Minibinder design against a halobacterial cupin

The target is a cupin type-2 domain-containing protein from Halobacteria, and the sequence shown may be just one domain of it. The site combines several strands with nearby loops and the C-terminal tail. All structures and effects described here are computed by a predictive model, not measured.

Target sequence: MEEVPQAACETVEAVDGVHLTQMAVGEEMSVQQFHIDPGAAVPEHSHRHEQVGYVVKGTFTFHVNGEEYVIGPGDSYVVPSEEPHEARNDGEEPVRGIDVFSPPRPNPDWQD

Starting binder, 65 residues: MRNRIDEKILERFLEELYENLEKKGSENPASIRRYYLAFYMLVGPDSEEEAKRIFMEFIRRKRSQ

Modelled complex:
């Protein structure tokens, strides 16, 4: 077992209002914490990783293949490998939660 | 191993990162690093070094036009 306390991790403002923290990394999956400011958005992207997420606070709005999915606190979601998606905080409260990726994403080199 | 990322989606995503970098007017290495880390953390190329290589090549192409 290896603990990965948030205090040992660095938070990066990836794009304006989108704060990401790479955290635990295992052999099969990794977890990334997100905090999305009101009005901020993660631009449309895709990736080879399957993404399984969980919303702790706020309302996270996904746009996928012309459809809108509104994910509230306590709800989860799955984004299949290579599925293009955009995610937004259209509300007035921060959106907080986690994304689990498989295959795992290694921690970046925070020191340099 | 081939990633099935739509090439147009990747180009548009990198373009948006580049536009944000240019808006902030930064030639600061720390600002450039912010954006290739964004690329790494959202799209997940195989490593931070690969994210940096891809993003820096993208910047070079855009600035040579």
């Amino acid at each position: 077992m290896e603990e990965v306390p948030q205090a040992a991790c660095e938070t990066v403002e990836a794009v304006d209002g989108v704060h990401l923290t790479q955290m635990a990394v295992g052999e099969e999956m990794s977890v990334q914490q997100f905090h999305i400011d009101p009005g901020a958005a993660v631009p449309e992207h895709s990736h080879r990783h399957e993404q399984v997420g969980y919303v702790v606070k706020g309302t996270f709005t996904f746009h996928v293949n012309g459809e809108e999915y509104v994910i509230g606190p306590g709800d989860s979601y799955v984004v299949p490998s290579e599925e293009p998606h955009e995610a937004r905080n259209d509300g007035e409260e921060p959106v907080r939660g986690i994304d689990v990726f498989s295959p795992p994403r290694p921690n970046p080199d925070w020191q340099d | 191993m081939r990633n099935r990322i739509d090439e147009k989606i990747l180009e548009r995503f990198l373009e948006e990162l580049y536009e944000n970098l240019e808006k902030k007017g930064s030639e600061n290495p720390a600002s450039i690093r912010r954006y290739y880390l964004a690329f790494y953390m959202l799209v997940g190329p195989d490593s931070e070094e690969e994210a940096k290589r891809i993003f820096m090549e993208f910047i070079r192409r855009k600035r040579s036009q």

In the starting model, I9, F13 and E16 of the binder's first helix lie along the target's P43 to H45 loop, and binder R12 pairs with target E44. The second helix sets M41 and L42 against the strands, while its backbone hydrogen bonds to target R105. Binder L37, Y40 and E48 meet the tail around P108. Every replacement is in the binder, and each step is compared with the running best, initially this design.

Step 1 replaces N with W at position 3, L with M at position 37 and V with H at position 43, and is predicted to diminish binding. N3 has no stable contact, L37 rests on target P108, and the backbone of V43 bonds to target R105. The variant cannot be placed reliably on the target, so its contacts cannot show which replacement is responsible. The starting design stays.

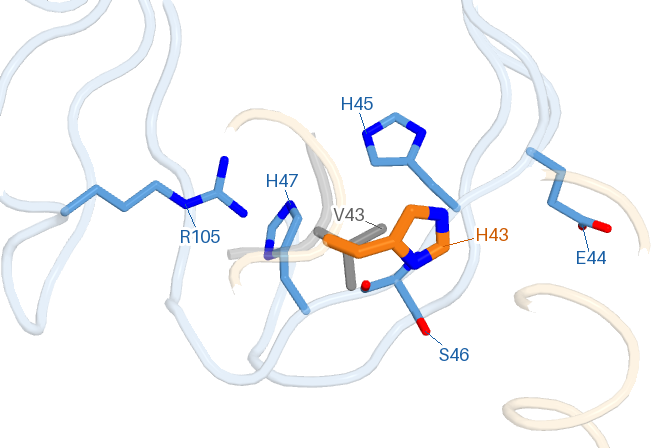
V to H at position 43 near target H45, S46 and R105, with the old side chain gray, the new one orange and target residues blue. Here and below, any dashes link polar atoms that lie close in one sampled model; the text counts only contacts that most of the models share.

Step 2 changes R to K at position 12, R to N at position 34 and M to Q at position 41. The result is a predicted loss, and the set is dropped. Originally R12 and R34 form salt bridges with target E44 and D16, and M41 nestles among target V12, L20 and W110. With no dependable model of the new complex, one can only infer that removing a charge or putting an amide in a largely nonpolar spot may be costly.

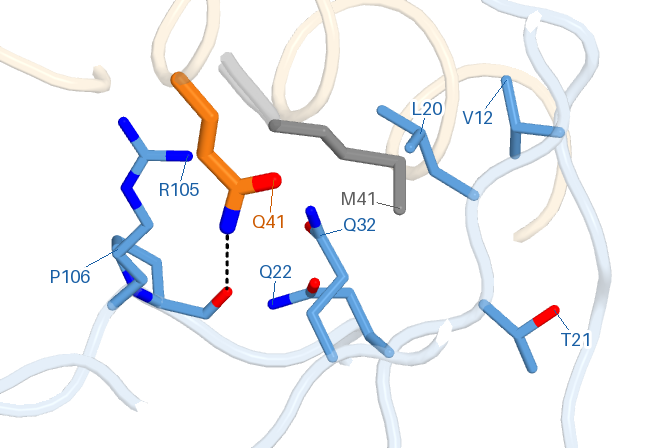
M to Q at position 41, with target V12, L20, Q22 and Q32.

Step 3, E to Y at position 16 and L to I at position 42, is predicted to boost binding. Y16 keeps the glutamate's contact with target P43 and also reaches V15. I42 trades target L20 for H45 while retaining V42 and the backbone bond to R105. An aromatic ring plausibly suits proline and valine better than a carboxylate does, although either replacement could supply the gain. Both enter the running best.

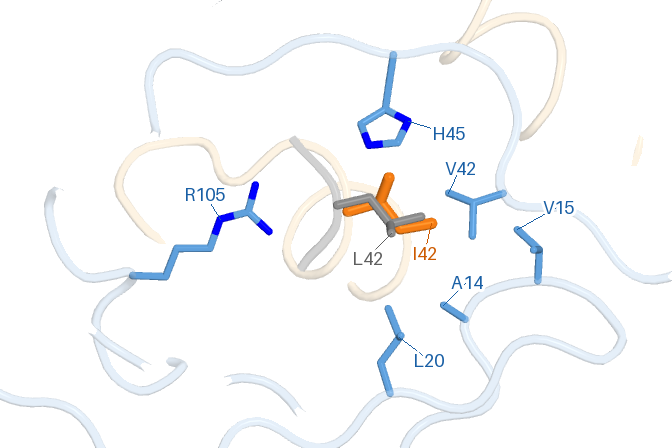
L to I at position 42, with target L20, V42, H45 and R105.

Step 4 makes a single replacement, F to R at position 13, and brings a large predicted loss. The phenylalanine lies against target P43 and H45, whereas the arginine variant has no trustworthy bound arrangement. A flexible, charged side chain is probably a poor substitute for a flat nonpolar ring on this surface. F13 is retained.

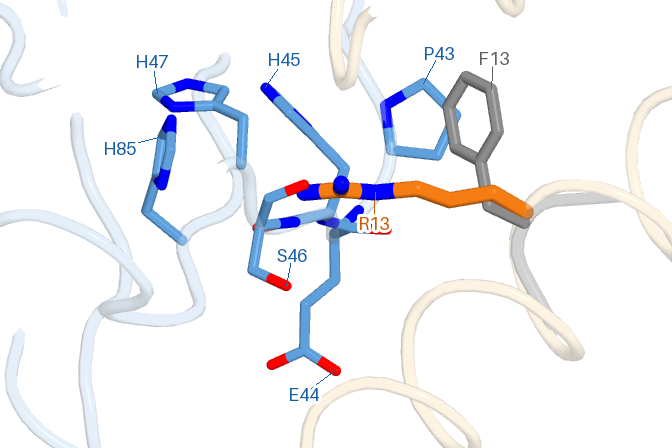
F to R at position 13 beside target P43, E44 and H45, with the variant laid onto the earlier design's pose.

Step 5 combines R to L at position 2, A to F at position 38 and E to M at position 48, and is predicted to be neutral. Position 2 stays out of steady contact. F38 extends beyond target A14 to V15, V18 and L20, and position 48 shifts from target D109 to P108. However, binder R34 loses its salt bridge to D16 and V43 its backbone bond to R105. Added packing may be offset by these missing polar links, and the running best is unchanged.

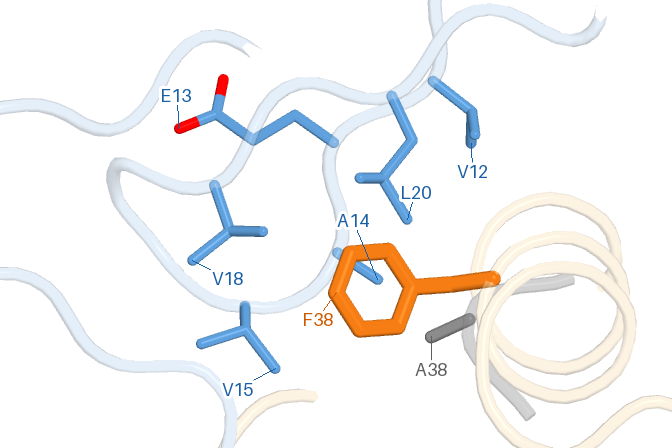
A to F at position 38, with target A14, V15, V18 and L20.

Step 6 changes I to R at position 5, L to R at position 37 and E to F at position 48, for a predicted gain. R5 reaches target P84, where isoleucine had no lasting contact. R37 adds target V12 to the existing contact with W110, and F48 leaves target D109 for P108 and W110. Binder Y40 and M41 also gain W110, and Y36 hydrogen bonds to target D112. Surrounding the tryptophan while removing an acid from beside D109 probably helps hold the tail. All three are carried forward.

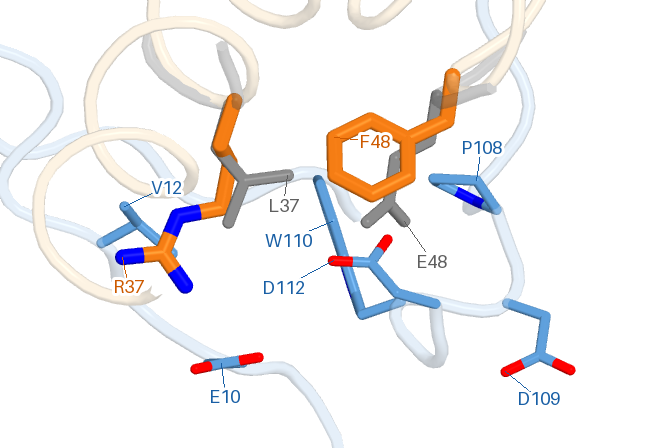
E to F at position 48 and L to R at position 37, with target V12, P108, D109 and W110.

Step 7 introduces N to S at position 3, Y to E at position 40 and V to A at position 43. It is computed to be strongly unfavorable and is discarded. Position 3 remains away from the target. E40 still touches target P108 and gains a backbone bond to R105, but lacks the tyrosine's W110 contact and its hydrogen bond to the P106 backbone. A43 exchanges its R105 bond for contact with target H45. Binder R33 and Y36 lose their links to D112, and M41 its bond to Q32. An acid beside the acidic tail and a smaller residue at 43 could both contribute.

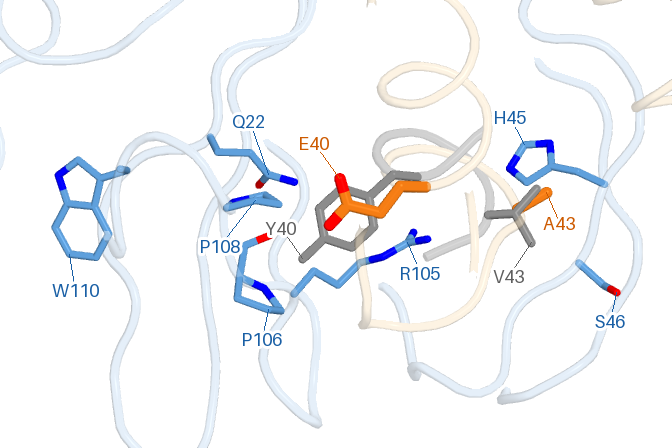
Y to E at position 40 and V to A at position 43, with target H45, R105, P106, P108 and W110.

Step 8, M to Y at position 1 and F to W at position 13, is predicted to diminish binding sharply. No reliable complex emerges. Since M1 has no steady contact, the likelier cause is the loss of F13 from target P43 and H45. Together with the arginine result, this suggests that the spot needs phenylalanine's size and shape, and that aromatic character alone is insufficient. Neither replacement is kept.

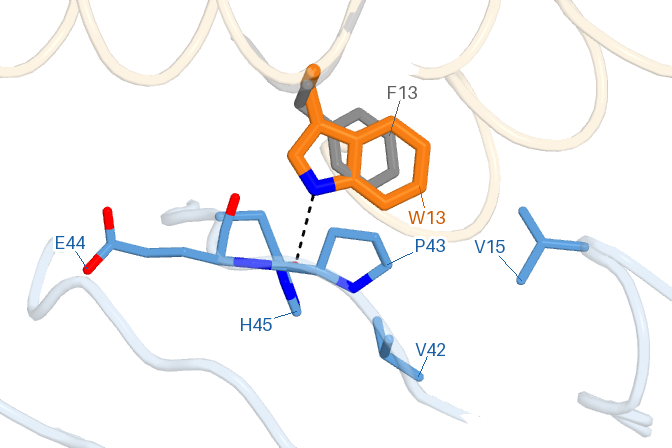
F to W at position 13, with target V42, P43 and H45.

Step 9 changes M to Q at position 1, A to S at position 38 and V to A at position 43, and is predicted to be deleterious. Position 1 stays clear of the target, while S38 keeps target A14 and adds a hydrogen bond to its backbone. As in step 7, A43 touches H45 but gives up the R105 bond, and binder M41 loses its bond to target Q32. The recurrence hints that valine helps seat the end of the second helix, so the running best stands.

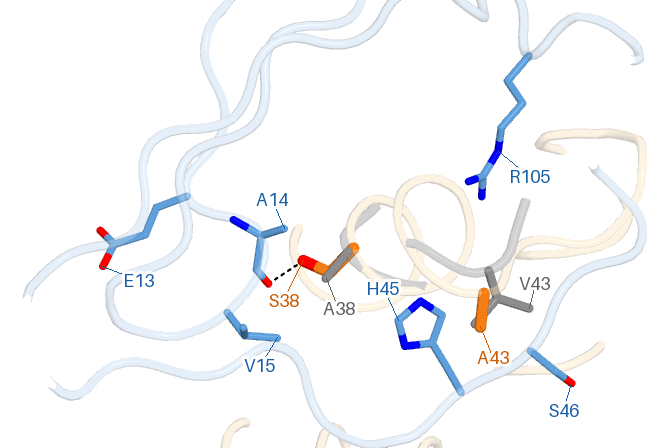
V to A at position 43 and A to S at position 38, with target A14, H45 and R105.

Step 10 replaces R with Y at position 2, with no predicted change in binding. The arginine only grazes target E82 and the tyrosine makes no persistent contact, so this position seems to contribute little. R2 remains.

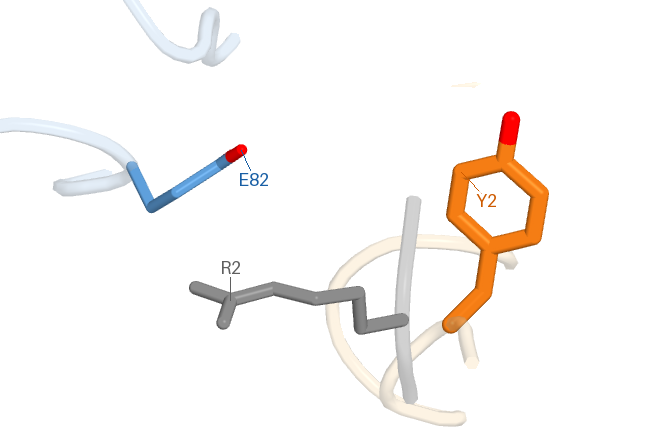
R to Y at position 2, with target E82.

In step 11, D to E at position 6 is computed to be favorable. Both acids sit near the like charge of target E82, but glutamate also packs against it. The extra methylene may add contact and give the carboxylate more freedom to turn away, and glutamate generally suits helices better than aspartate. E6 joins the running best.

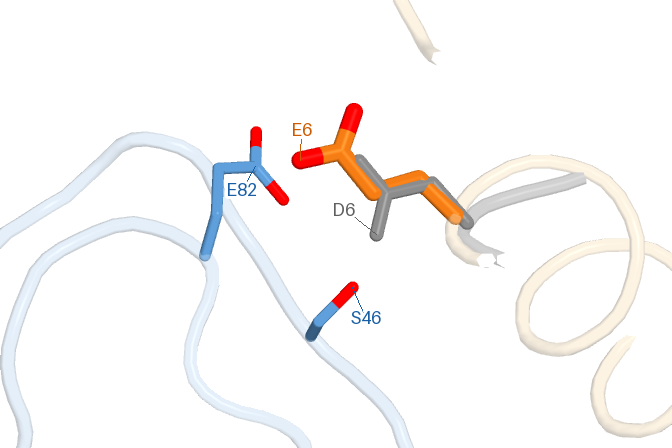
D to E at position 6, with target S46 and E82.

Step 12 pairs I to V at position 9 with Y to Q at position 40 and is predicted to be neutral. V9 touches target H45 and P84 just as isoleucine does. Q40 gives up the tyrosine's P106 bond and its packing on P108 and W110, but hydrogen bonds to target D109, as does the backbone of binder F48. These new bonds may compensate for the missing ring. The pair is not adopted.

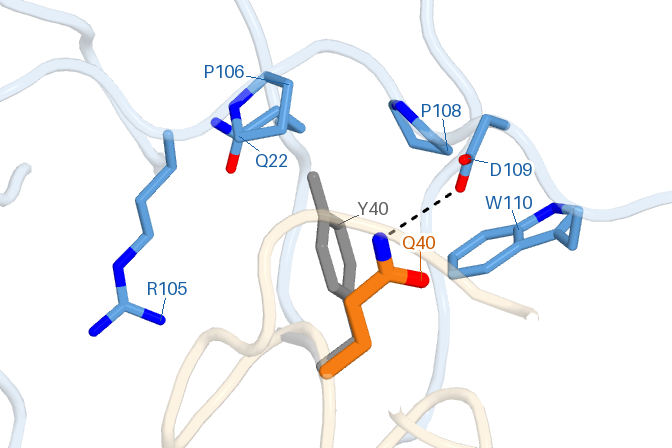
Y to Q at position 40, with target P106, P108, D109 and W110.

Step 13, I to V at position 9 and V to A at position 43, gives a predicted loss. V9 retains target H45 and P84 and adds E44. A43 again swaps the R105 backbone bond for contact with H45, and new bonds from binder Y40 to R105 and D46 to H49 apparently do not make up for it. Because V9 also appears in a neutral step, suspicion falls mainly on the alanine. The running best keeps both original residues.

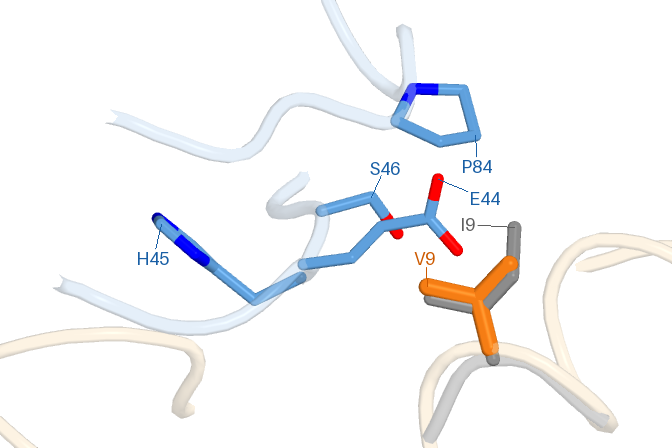
I to V at position 9, with target E44, H45 and P84.

Step 14 combines I to V at position 9, N to D at position 20 and S to A at position 26, and is predicted to be beneficial. V9 preserves the contacts with target H45 and P84, and position 26 stays off the interface. Position 20, previously without a steady contact, now puts an acid near target D16. Binder Y16 loses target V15, and R37 loses a salt bridge to E10. The contacts do not explain this gain, but all three replacements are carried forward.

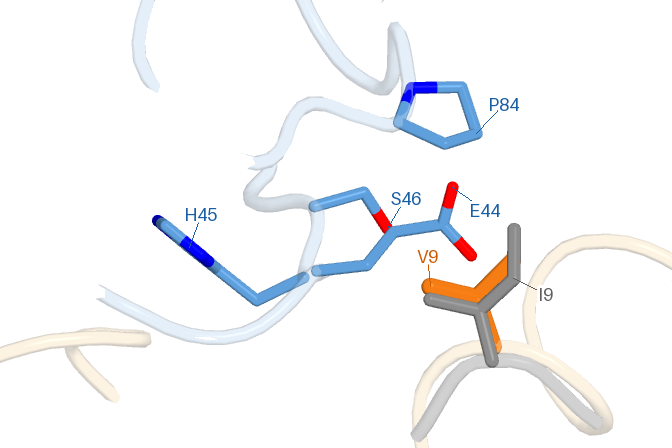
I to V at position 9, with target H45, S46 and P84.

Step 15 changes K to R at position 23, A to E at position 30 and S to T at position 47, and is predicted to boost binding. None of these positions touches the target consistently before or after. Any effect is presumably indirect, perhaps through the binder's own fold. This variant becomes the running best.

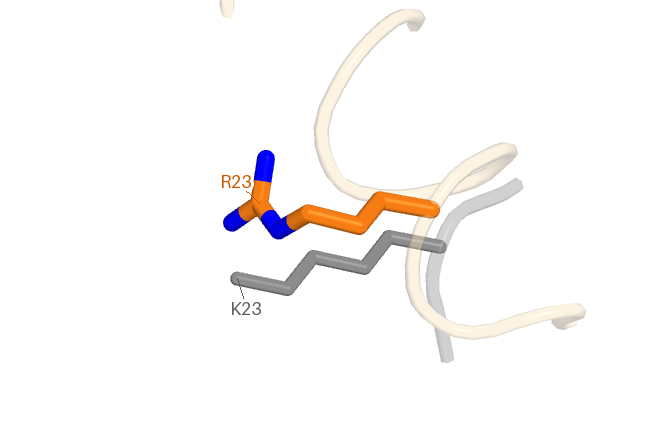
K to R at position 23, with no target residue close enough to be drawn.

Step 16 makes the replacements Y to V at position 16 and I to Y at position 42. The predicted loss is large. V16 still touches target P43. Y42 keeps target A14, V42 and H45 and trades V15 for L20, but elsewhere the R12 salt bridge to E44 disappears, along with the backbone bonds from binder M41 to Q32 and V43 to R105. The bulky ring may push the helix out of position, though the smaller residue at 16 could share responsibility. Both are rejected.

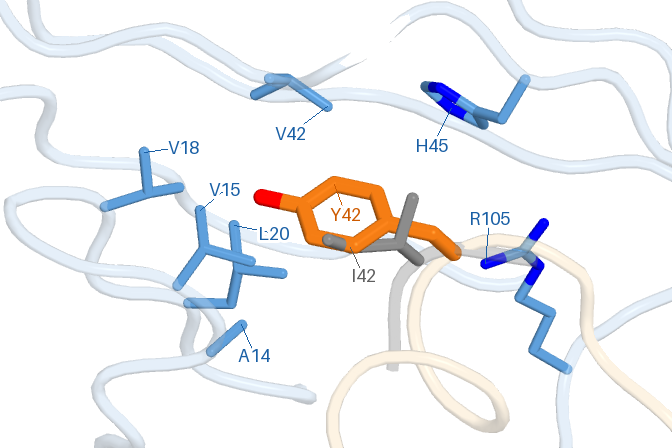
I to Y at position 42, with target A14, L20, V42 and H45.

Step 17 changes E to Q at position 6, R to L at position 37 and Y to M at position 40, and is computed to be unfavorable. Q6 keeps contact with target E82 without the like charge. L37 retains target V12 and M40 retains P108, but both let go of W110, as does binder M41, and the R33 salt bridge to D112 is lost. A looser hold on the tail is the probable cause, and the set is not kept.

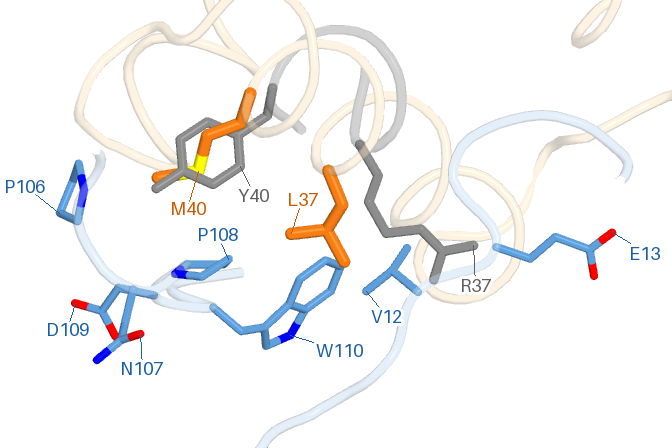
Y to M at position 40 and R to L at position 37, with target V12, P108 and W110.

The best design overall comes from step 15 and accumulates the replacements of steps 3, 6, 11, 14 and 15. It shows a large predicted gain over the start, with a confidently modelled interface.

Final binder: MRNRREEKVLERFLEYLYEDLERKGAENPESIRRYYRAFYMIVGPDTFEEAKRIFMEFIRRKRSQ

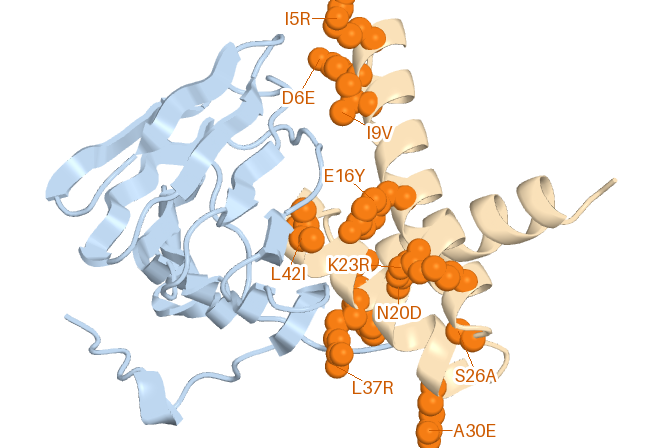
The whole final complex, with the target pale blue, the binder pale orange and side chains that differ from the start as orange spheres.

The predictions favor a binder that covers the target's P43 to H45 loop, the adjoining strands and the tail together. On the loop, they favor phenylalanine at binder position 13, flanked by valine or isoleucine at 9 and tyrosine at 16, with glutamate rather than aspartate at 6. On the strands, the best model uses M41, I42 and V43, aliphatic side chains whose backbone bonds to target R105 and, for M41, Q32. At the tail, it gathers R37, Y40, M41 and F48 around target W110, although glutamine at 40 appears tolerable. Binder R12, K24, R34 and R33 pair with target E44, D16 and D112, and binder D46 with target R48.

The predictions argue against arginine or tryptophan at 13 and alanine at 43. Glutamine at 41, tyrosine at 42, histidine at 43 and glutamate at 40 are also suspect, but each appears only alongside other replacements. Extra contacts bring no predicted gain in the variants where the backbone bond from position 43 to target R105 is lost.